# Substitutions in a minibinder against YhcF

The target is YhcF, a DNA-binding transcriptional regulator of the GntR family.

Target sequence: MKRLRWALFDNRSPIYRQIAEQIKADVLNGTLQADEQVMSTNQYAAYYRINPATAAKAFQQLVDEGVLYKKRGIGMFVSPKARDDLRAQHRDRFFADIVDPMVAQANAIGIPLTDVITHITHIAGTGGTGGTGGTGGTGGTGGIAGEGGR

Starting binder: SFEEERREAVRAMRRYQERRPERYEEFRRFLREQGGAFADFDPEDIESLTKDEAAALQFQFRRFLRASGESDAEDEEVMRILERFGRARDQ

Structure prediction before any mutation:
């Protein structure tokens, strides 16, 4: 069966939140651009083999958050400020949401932080500028990152 | 009609595979990494796409071109044909 791949979603959180986070990641990394029309809920559901109502809930959440906007009778589009707003939100939470938990995990499994720093320095010197625009480095999910994500 | 646009999309994708085999494989890899319905995409899959899946394919090709940062005349021809195929039926 080549039409179904469920590995994209897990059961750690509601699927509609995972969809919303995937779309926000695409906006953040530039694979969805300002004022671009996004897939309809039915098209999204068909592509990812999910319940259309679940996709609709995710898209409604994104509209409520100002990430998407509706043009009645036409579809949904990426809000012009969405990427900048998401960047600001992610910057405000970066250390608390990403760095602090990484440090705690490194300590818990016995990885010296000096090794972490060495590794970061290595990838910044060799991988952070890979390809055009310097990026294979930062992970986009569901979509290919504009800032060089995976 | 949708069936006419389907036939054009199959032919366009086959020509793309023939003329730009490395570029076509980049598109296949892009689709595989997305994990969706087209993870093992083959031009013959177009023969059985629903209208919603056709629309999704054209969205994915556009995303592919944008992610790569490049498009030539052959890329744009495929994009145009896939857009017609994806719009042949509105839902």
């Amino acid at each position: 069966m080549k039409r179904l791949r469920w590995a994209l979603f897990d059961n750690r959180s509601p699927i509609y939140r995972q969809i919303a986070e995937q779309i926000k990641a695409d906006v953040l990394n530039g694979t969805l651009q300002a004022d671009e029309q996004v897939m309809s809920t039915n098209q999204y559901a068909a592509y990812y083999r999910i319940n259309p109502a679940t996709a609709a809930k995710a898209f409604q959440q994104l509209v409520d958050e100002g990430v998407l906007y509706k043009k009645r009778g036409i579809g949904m589009f990426v809000s012009p400020k969405a990427r900048d707003d998401l960047r600001a939100q992610h910057r405000d939470r970066f250390f608390a949401d990403i760095v602090d938990p990484m440090v705690a995990q490194a300590n818990a499994i016995g990885i010296p932080l000096t090794d972490v720093i060495t590794h970061i320095t290595h990838i910044a010197g060799t991988g952070g500028t890979g390809g055009t625009g310097g990026t294979g480095g930062t992970g986009g999910t569901g979509g290919i990152a504009g800032e060089g994500g995976r | 009609s949708f069936e006419e646009e389907r036939r054009e999309a199959v032919r366009a994708m086959r020509r793309y595979q023939e003329r730009r085999p490395e570029r076509y494989e980049e598109f296949r890899r892009f689709l595989r990494e997305q994990g969706g319905a087209f993870a093992d995409f083959d031009p013959e899959d177009i023969e059985s796409l629903t209208k919603d899946e056709a629309a999704a394919l054209q969205f994915q090709f556009r995303r592919f071109l944008r992610a790569s940062g490049e498009s030539d005349a052959e890329d744009e021809e495929v994009m145009r044909i896939l857009e017609r195929f994806g719009r042949a039926r509105d839902q």

All structures and outcomes here are computed predictions, and none has been measured experimentally.

## Gly35Glu, Phe38Ile, Gln60Trp

The first mutant has glutamate in place of Gly35, isoleucine in place of Phe38 and tryptophan in place of Gln60. In the starting binder, loop residue Phe38 and Gln60 of helix 4 lie against the target's Tyr47, while Gly35 has no regular partner.

The variant shows far poorer predicted binding, so the start remains the parent sequence. The mutant cannot be placed reliably on the target, which leaves the cause open; disturbed packing around Tyr47 is one possibility.

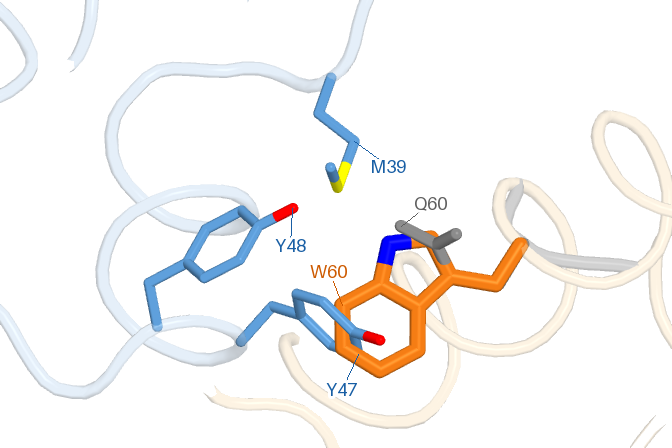
Tryptophan in place of Gln60, overlaid on the earlier pose, with the old side chain gray, the new one orange and target Met39, Tyr47 and Tyr48 blue. In every panel, a dashed line is a polar contact in that particular model; the description keeps to bonds found in a majority of the models.

## Gln34Val, Ala39Ser, Glu53Ala, Ala55Arg

Here we have valine in place of Gln34, serine in place of Ala39, alanine in place of Glu53 and arginine in place of Ala55. Gln34 grazes target Leu8, Tyr47 and Tyr48, and Ala39 is unengaged. On helix 4, Glu53 forms a salt bridge with target Arg49, and Ala55 rests on target Gln43.

These substitutions make predicted binding much weaker, with no dependable pose, and are dropped. Losing the carboxylate or crowding Gln43 with arginine could be responsible.

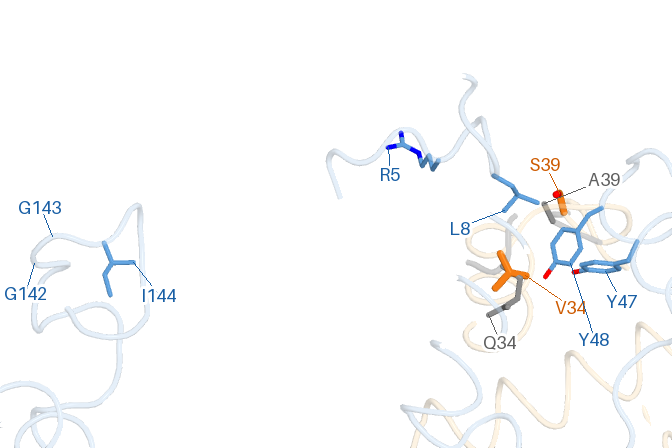
Valine in place of Gln34 and serine in place of Ala39, with target Arg5, Leu8, Tyr47 and Tyr48.

## Ala37Ile, Phe38Leu, Ala39Gln

This mutant remodels the loop, with isoleucine in place of Ala37, leucine in place of Phe38 and glutamine in place of the unengaged Ala39. Ala37 and Phe38 both touch target Tyr47, and Ala37 hydrogen-bonds to it, backbone to backbone.

The model reports improved binding, and this becomes the parent sequence. Ile37 keeps both interactions and reaches target Arg49, Leu38 stays on Tyr47, and Gln39 brushes target Arg5. Binder Ala56 and Gln60 now meet target Met39, and Gln60 hydrogen-bonds to target Tyr48. The aliphatic pair may seat the binder more snugly, though no substitution can be credited alone.

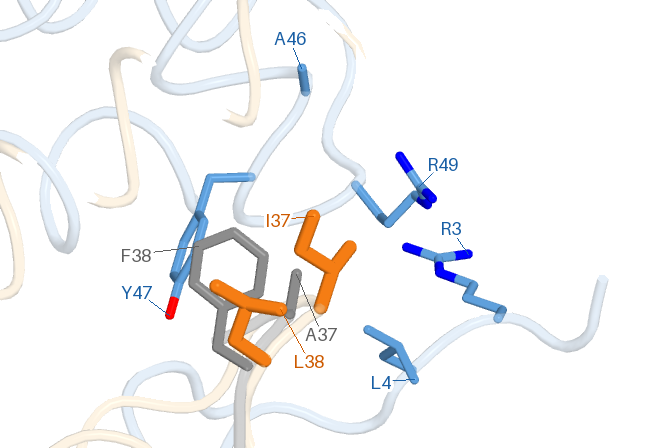
Isoleucine in place of Ala37 and leucine in place of Phe38, with target Ala46, Tyr47 and Arg49.

## Phe59Trp, Arg63Tyr, Arg66Glu

Helix 4 receives tryptophan in place of Phe59, tyrosine in place of Arg63 and glutamate in place of Arg66. Phe59 covers target Gln37, Val38 and Met39. Arg63 pairs with target Asp26, while Arg66 pairs with target Glu36 and hydrogen-bonds to the target backbone at Thr31.

The variant shows much poorer computed binding and no trustworthy pose, so the parent sequence stands. Removing two positive charges from an acidic patch while adding a negative one is a likely cause.

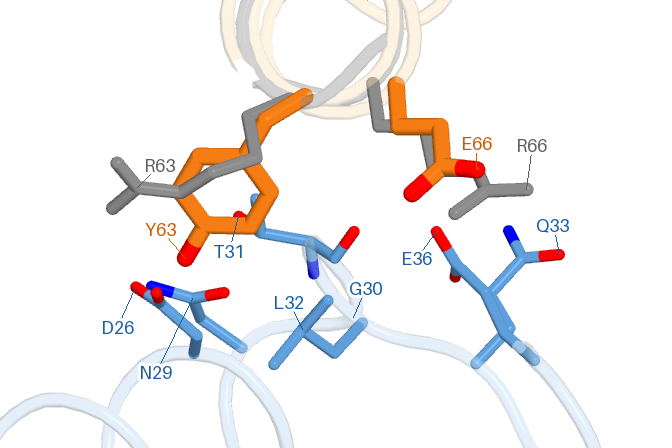
Tyrosine in place of Arg63 and glutamate in place of Arg66, overlaid on the earlier pose with target Asp26, Thr31 and Glu36.

## Glu33Phe, Ile37Glu, Ala55Gln, Phe59Ile

Next come phenylalanine in place of Glu33, glutamate in place of Ile37, glutamine in place of Ala55 and isoleucine in place of Phe59. Glu33 has no steady partner. Ile37 touches target Tyr47 and Arg49, Ala55 target Gln43, and Phe59 the target stretch from Gln37 to Met39.

The set makes modelled binding far weaker and is discarded. No clear pose emerges, perhaps because three nonpolar contact residues change shape or polarity at once.

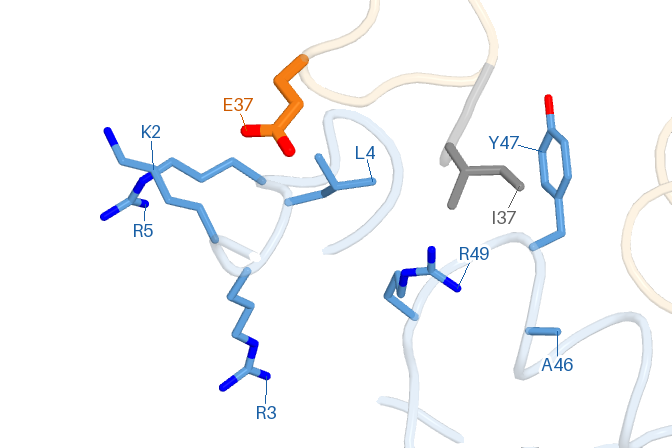
Glutamate in place of Ile37, overlaid on the earlier pose with target Ala46, Tyr47 and Arg49.

## Leu31Phe, Gln34Arg, Arg63Lys

This mutant carries phenylalanine in place of Leu31, arginine in place of Gln34 and lysine in place of Arg63. From helix 2, Leu31 skims target Tyr47, and Gln34 target Leu8 and Tyr48. Arg63 engages target Asp26 and Thr31.

The prediction is improved binding, and all three substitutions enter the parent sequence. Each new residue keeps its predecessor's contacts, including the salt bridge to Asp26, while binder Ala56 and Gln60 lose target Met39. The contacts do not explain the gain.

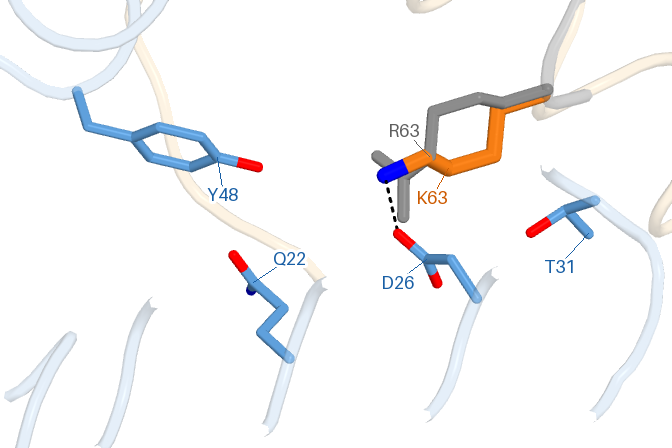
Lysine in place of Arg63, with target Gln22, Asp26, Thr31 and Tyr48.

## Glu33Asp, Asp40Tyr, Lys63Tyr

Now there is aspartate in place of Glu33, and tyrosine in place of both Asp40 and Lys63. Glu33 grazes target Arg5, Asp40 is unengaged, and Lys63 pairs with target Asp26 while leaning on target Thr31.

The variant shows poorer predicted binding and is not kept. Tyr63 lies on target Thr31 and Leu32, and binder Gln39 gains target Trp6, but the salt bridge is gone. Extra packing apparently does not repay the lost charge pair.

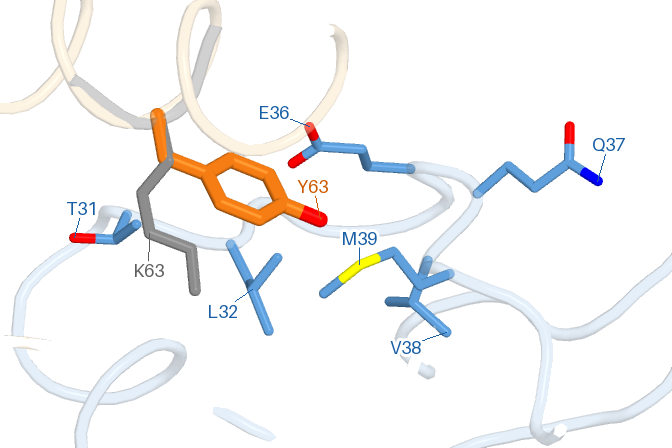
Tyrosine in place of Lys63, with the old binder overlaid on the new pose and target Thr31, Leu32 and Glu36.

## Phe31Asn, Arg32Glu, Arg66Val

The substitutions are asparagine in place of Phe31, glutamate in place of Arg32 and valine in place of Arg66. Phe31 skims target Tyr47, Arg32 has no regular partner, and Arg66 engages target Thr31, Gln33 and Glu36.

They make computed binding weaker, leaving the parent sequence unchanged. Asn31 still skims Tyr47, Glu32 gains a backbone hydrogen bond with target Arg5, and helix 4 adds packing against target Leu32 and Met39. Val66 touches Thr31 and Gln33 but cannot supply arginine's salt bridge or hydrogen bond, probably the larger effect.

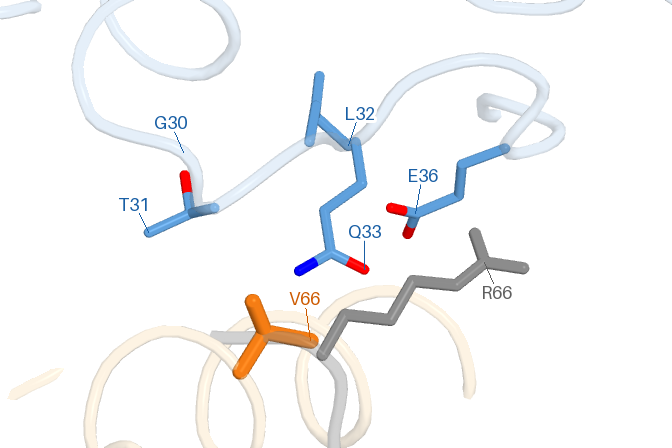
Valine in place of Arg66, with target Thr31, Gln33 and Glu36.

## Arg34Lys, Leu38Ile, Asp45Phe

Here the binder has lysine in place of Arg34, isoleucine in place of Leu38 and phenylalanine in place of Asp45. Arg34 brushes target Leu8 and Tyr48, Leu38 rests on target Tyr47, and Asp45 in helix 3 is unengaged.

The model reports severely impaired binding, and the mutant is dropped. Lys34 keeps the light contacts, Phe45 finds none, and binder Ala56 and Gln60 regain target Met39. Ile38, however, leaves Tyr47 and only grazes target Leu4. Branching near the backbone may suit this position poorly, as the first mutant would also allow.

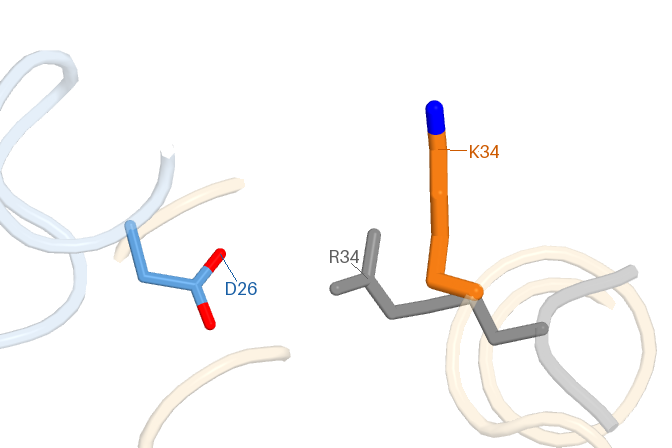
Lysine in place of Arg34, with target Asp26.

## Gly35Glu, Asp52Leu, Arg66Gln

This mutant puts glutamate in place of Gly35, leucine in place of Asp52 and glutamine in place of Arg66. Gly35 now lightly touches target Arg5, Leu8, Tyr47 and Tyr48. Asp52 meets target Asn42 and Gln43, and Arg66 pairs with target Glu36.

The variant shows far poorer modelled binding, lacks a reliable pose and is set aside. There may be little room for a side chain at position 35, and glutamine lacks arginine's charge.

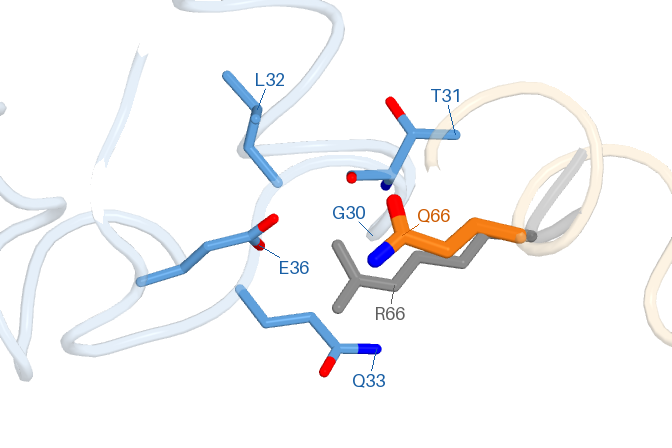
Glutamine in place of Arg66, overlaid on the earlier pose with target Thr31, Gln33 and Glu36.

## Arg32Gln, Gln39Val, Asp45Met, Gln60Trp

We now have glutamine in place of Arg32, valine in place of Gln39, methionine in place of Asp45 and tryptophan in place of Gln60. Arg32 and Asp45 are unengaged, Gln39 brushes target Arg3 through Arg5, and Gln60 lies on target Tyr47 while hydrogen-bonding to target Tyr48.

The combination makes predicted binding weaker and is not retained. Trp60 covers target Met39 and Tyr47 but loses the hydrogen bond. The binder shifts, gaining contacts that include Val39 with target Trp6 and a salt bridge from Asp40 to target Arg5, while Lys63 loses its bridge to target Asp26. The bulky indole may be displacing helix 4.

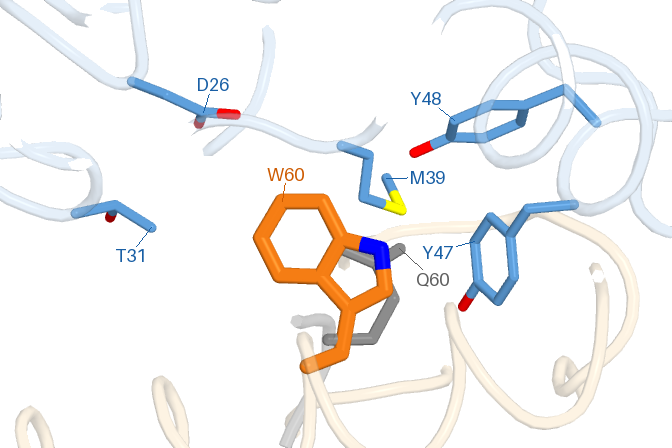
Tryptophan in place of Gln60, with target Asp26, Met39, Tyr47 and Tyr48.

## Phe41Trp, Phe59Lys, Arg62Asn

This mutant has tryptophan in place of Phe41, lysine in place of Phe59 and asparagine in place of Arg62. Loop residue Phe41 has no steady target partner, Phe59 covers target Gln37 through Met39, and Arg62 just reaches target Glu36.

The calculation gives greatly impaired binding and no credible pose, so the parent sequence stays. I suspect Lys59, which offers a charge where Val38 and Met39 had an aromatic ring.

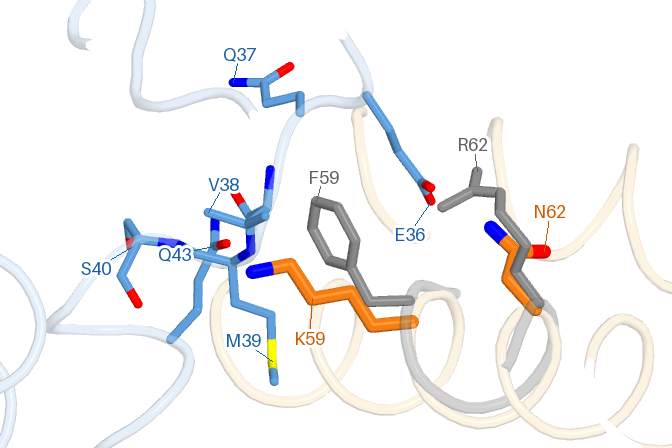
Lysine in place of Phe59 and asparagine in place of Arg62, overlaid on the earlier pose with target Glu36, Val38 and Met39.

## Ile37Gln, Gln39Ile, Asp40Ser, Lys63Thr

Next are glutamine in place of Ile37, isoleucine in place of Gln39, serine in place of the unengaged Asp40 and threonine in place of Lys63. Ile37 holds target Tyr47, Gln39 skims the target's amino-terminal segment, and Lys63 pairs with target Asp26.

The variant shows much poorer predicted binding, cannot be positioned with confidence and is discarded. Threonine is short and uncharged, and polar glutamine may cover the tyrosine ring less well.

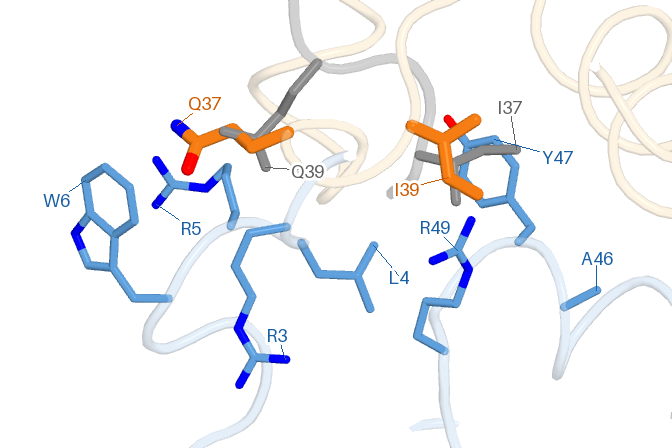
Glutamine in place of Ile37 and isoleucine in place of Gln39, overlaid on the earlier pose with target Arg5, Trp6, Tyr47 and Arg49.

## Gly35Tyr, Ile37Glu, Asp40Tyr, Glu53Leu

Here tyrosine stands in place of both Gly35 and Asp40, glutamate in place of Ile37 and leucine in place of Glu53. Gly35 and Ile37 adjoin target Tyr47, Asp40 has no partner, and Glu53 touches target Ala46 and pairs with target Arg49.

These substitutions make computed binding far weaker, with no settled pose, and are dropped. Bulk and charge beside Tyr47 could both contribute, as could the missing carboxylate at position 53.

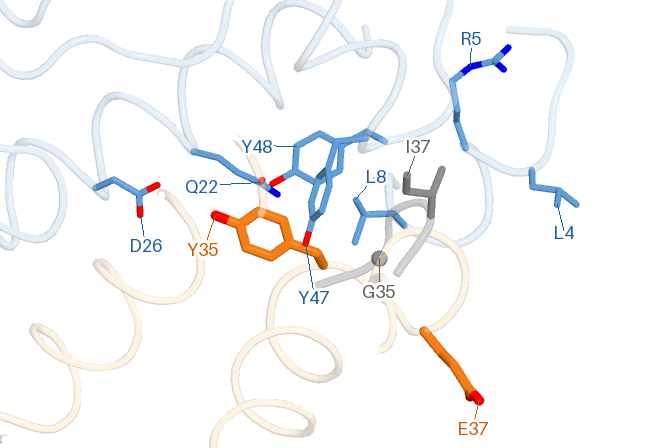
Tyrosine in place of Gly35 and glutamate in place of Ile37, with target Arg5, Leu8, Tyr47 and Tyr48.

## Glu33Tyr, Ala56Phe, Arg62Ser

This mutant brings tyrosine in place of Glu33, phenylalanine in place of Ala56 and serine in place of Arg62. Glu33 and Arg62 only graze target Arg5 and Glu36, respectively, whereas Ala56 sits directly on target Tyr47.

The model returns heavily impaired binding without a dependable pose, and the parent sequence is kept. A phenyl ring probably cannot fit where alanine's methyl group meets the target.

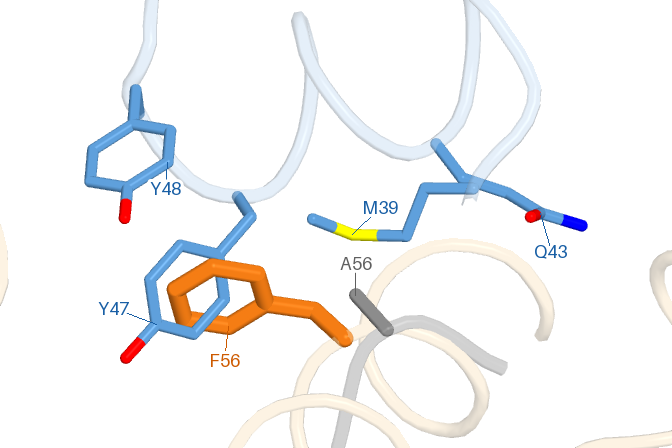
Phenylalanine in place of Ala56, overlaid on the earlier pose with target Met39, Gln43, Tyr47 and Tyr48.

## Phe27Leu, Ser48Glu, Gln60Glu, Arg62Lys

The substitutions are leucine in place of Phe27, glutamate in place of both Ser48 and Gln60, and lysine in place of Arg62. Phe27 in helix 2 and Ser48 in helix 3 lack steady target contacts. Gln60 engages target Tyr47 and Tyr48, and Arg62 brushes target Glu36.

The variant shows better predicted binding and becomes the parent sequence. In a shifted pose, Glu60 keeps both tyrosines and, along with binder Ala56, gains target Met39, while Lys63 settles against target Asp26 and Leu32. The other three substitutions add no contacts of their own. A carboxylate may accept the Tyr48 hydrogen bond better than an amide does, but its effect is not isolated.

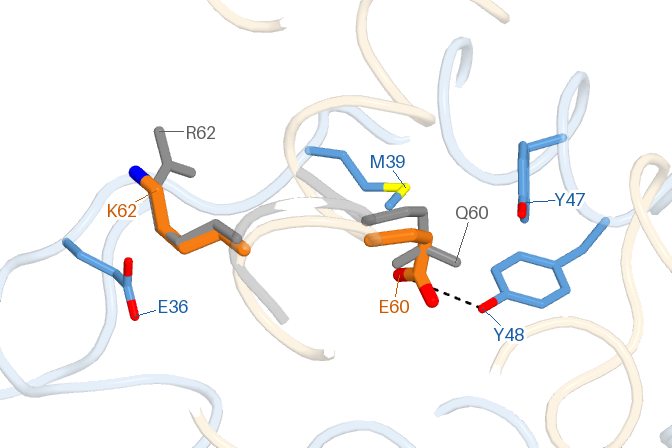
Glutamate in place of Gln60 and lysine in place of Arg62, with target Glu36, Met39, Tyr47 and Tyr48.

## Asp45Glu, Leu57Arg, Phe59Leu, Lys63Glu

Now we have glutamate in place of both Asp45 and Lys63, arginine in place of Leu57 and leucine in place of Phe59. Asp45 and Leu57 have no regular target partners, Phe59 covers target Val38 and Met39, and Lys63 pairs with target Asp26.

The set makes modelled binding much weaker, yields no reliable pose and is not kept. Glu63 would be expected to repel Asp26, and leucine offers less surface than phenylalanine.

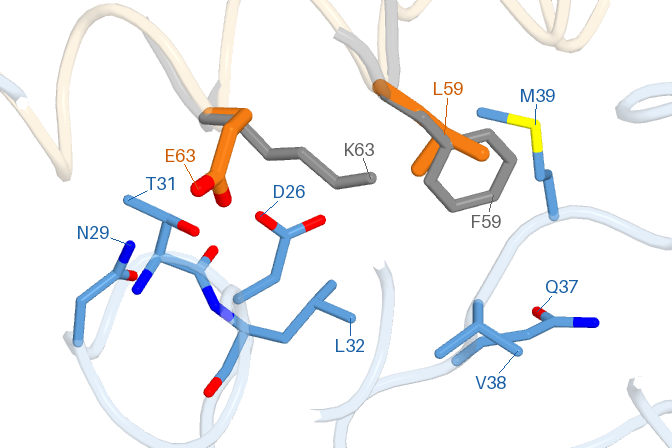
Glutamate in place of Lys63 and leucine in place of Phe59, overlaid on the earlier pose with target Asp26, Val38 and Met39.

## Asp52Tyr, Ala56Leu, Lys63Arg

This mutant has tyrosine in place of Asp52, leucine in place of Ala56 and arginine in place of Lys63. Asp52 touches target Gln43, Ala56 target Met39 and Tyr47, and Lys63 target Asp26, Thr31 and Leu32.

The prediction is sharply impaired binding with no clear pose, so the parent sequence stands. Arg63 paired with Asp26 in earlier designs, making the added bulk at positions 52 and 56 the likelier cause.

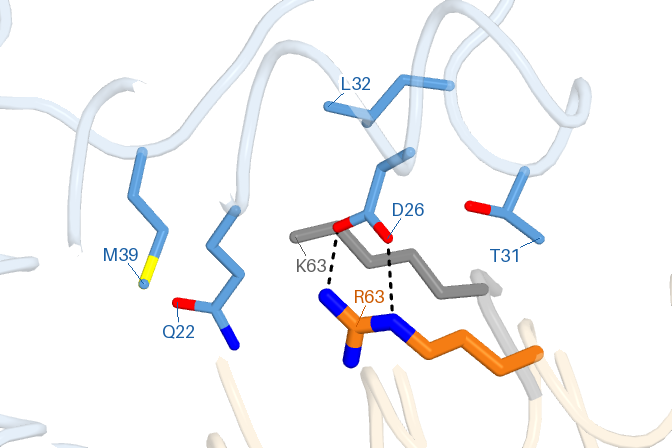
Arginine in place of Lys63, with target Asp26, Thr31 and Leu32.

## What YhcF wants from a binder

The best design overall combines the three retained sets of substitutions: SFEEERREAVRAMRRYQERRPERYEELRRFFRERGGILQDFDPEDIEELTKDEAAALQFEFKKFLRASGESDAEDEEVMRILERFGRARDQ

Its new residues are Leu27, Phe31, Arg34, Ile37, Leu38, Gln39, Glu48, Glu60, Lys62 and Lys63. It is predicted to bind far better than the start, through a confidently modelled interface.

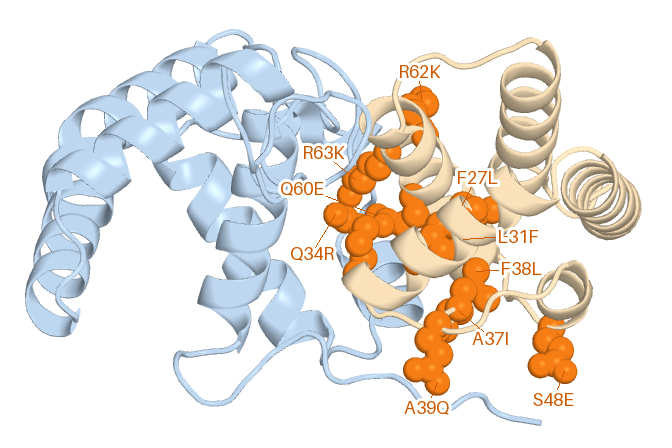
The whole final complex, with the target pale blue, the binder pale orange and side chains that differ from the start as orange spheres.

The predictions favor surrounding target Tyr47 with the binder's loop and helix 4. In the loop, that means glycine at 35, isoleucine at 37 with its backbone hydrogen bond, and leucine at 38. On the helix, they favor small residues at 55 and 56, phenylalanine at 59 against target Val38 and Met39, and a hydrogen-bonding side chain such as glutamate at 60 for target Tyr48.

They also favor positive charge facing the target's acidic residues: Lys63 at Asp26, joined in the final model by Arg34, and Arg66 at Glu36. Mutants that remove the charge at 63 or 66, enlarge 35, 55 or 56, make 37 polar, replace Phe59, or carry Ile38 or Trp60 all have poorer predicted binding. Because every mutant combines several substitutions, these preferences remain inferences.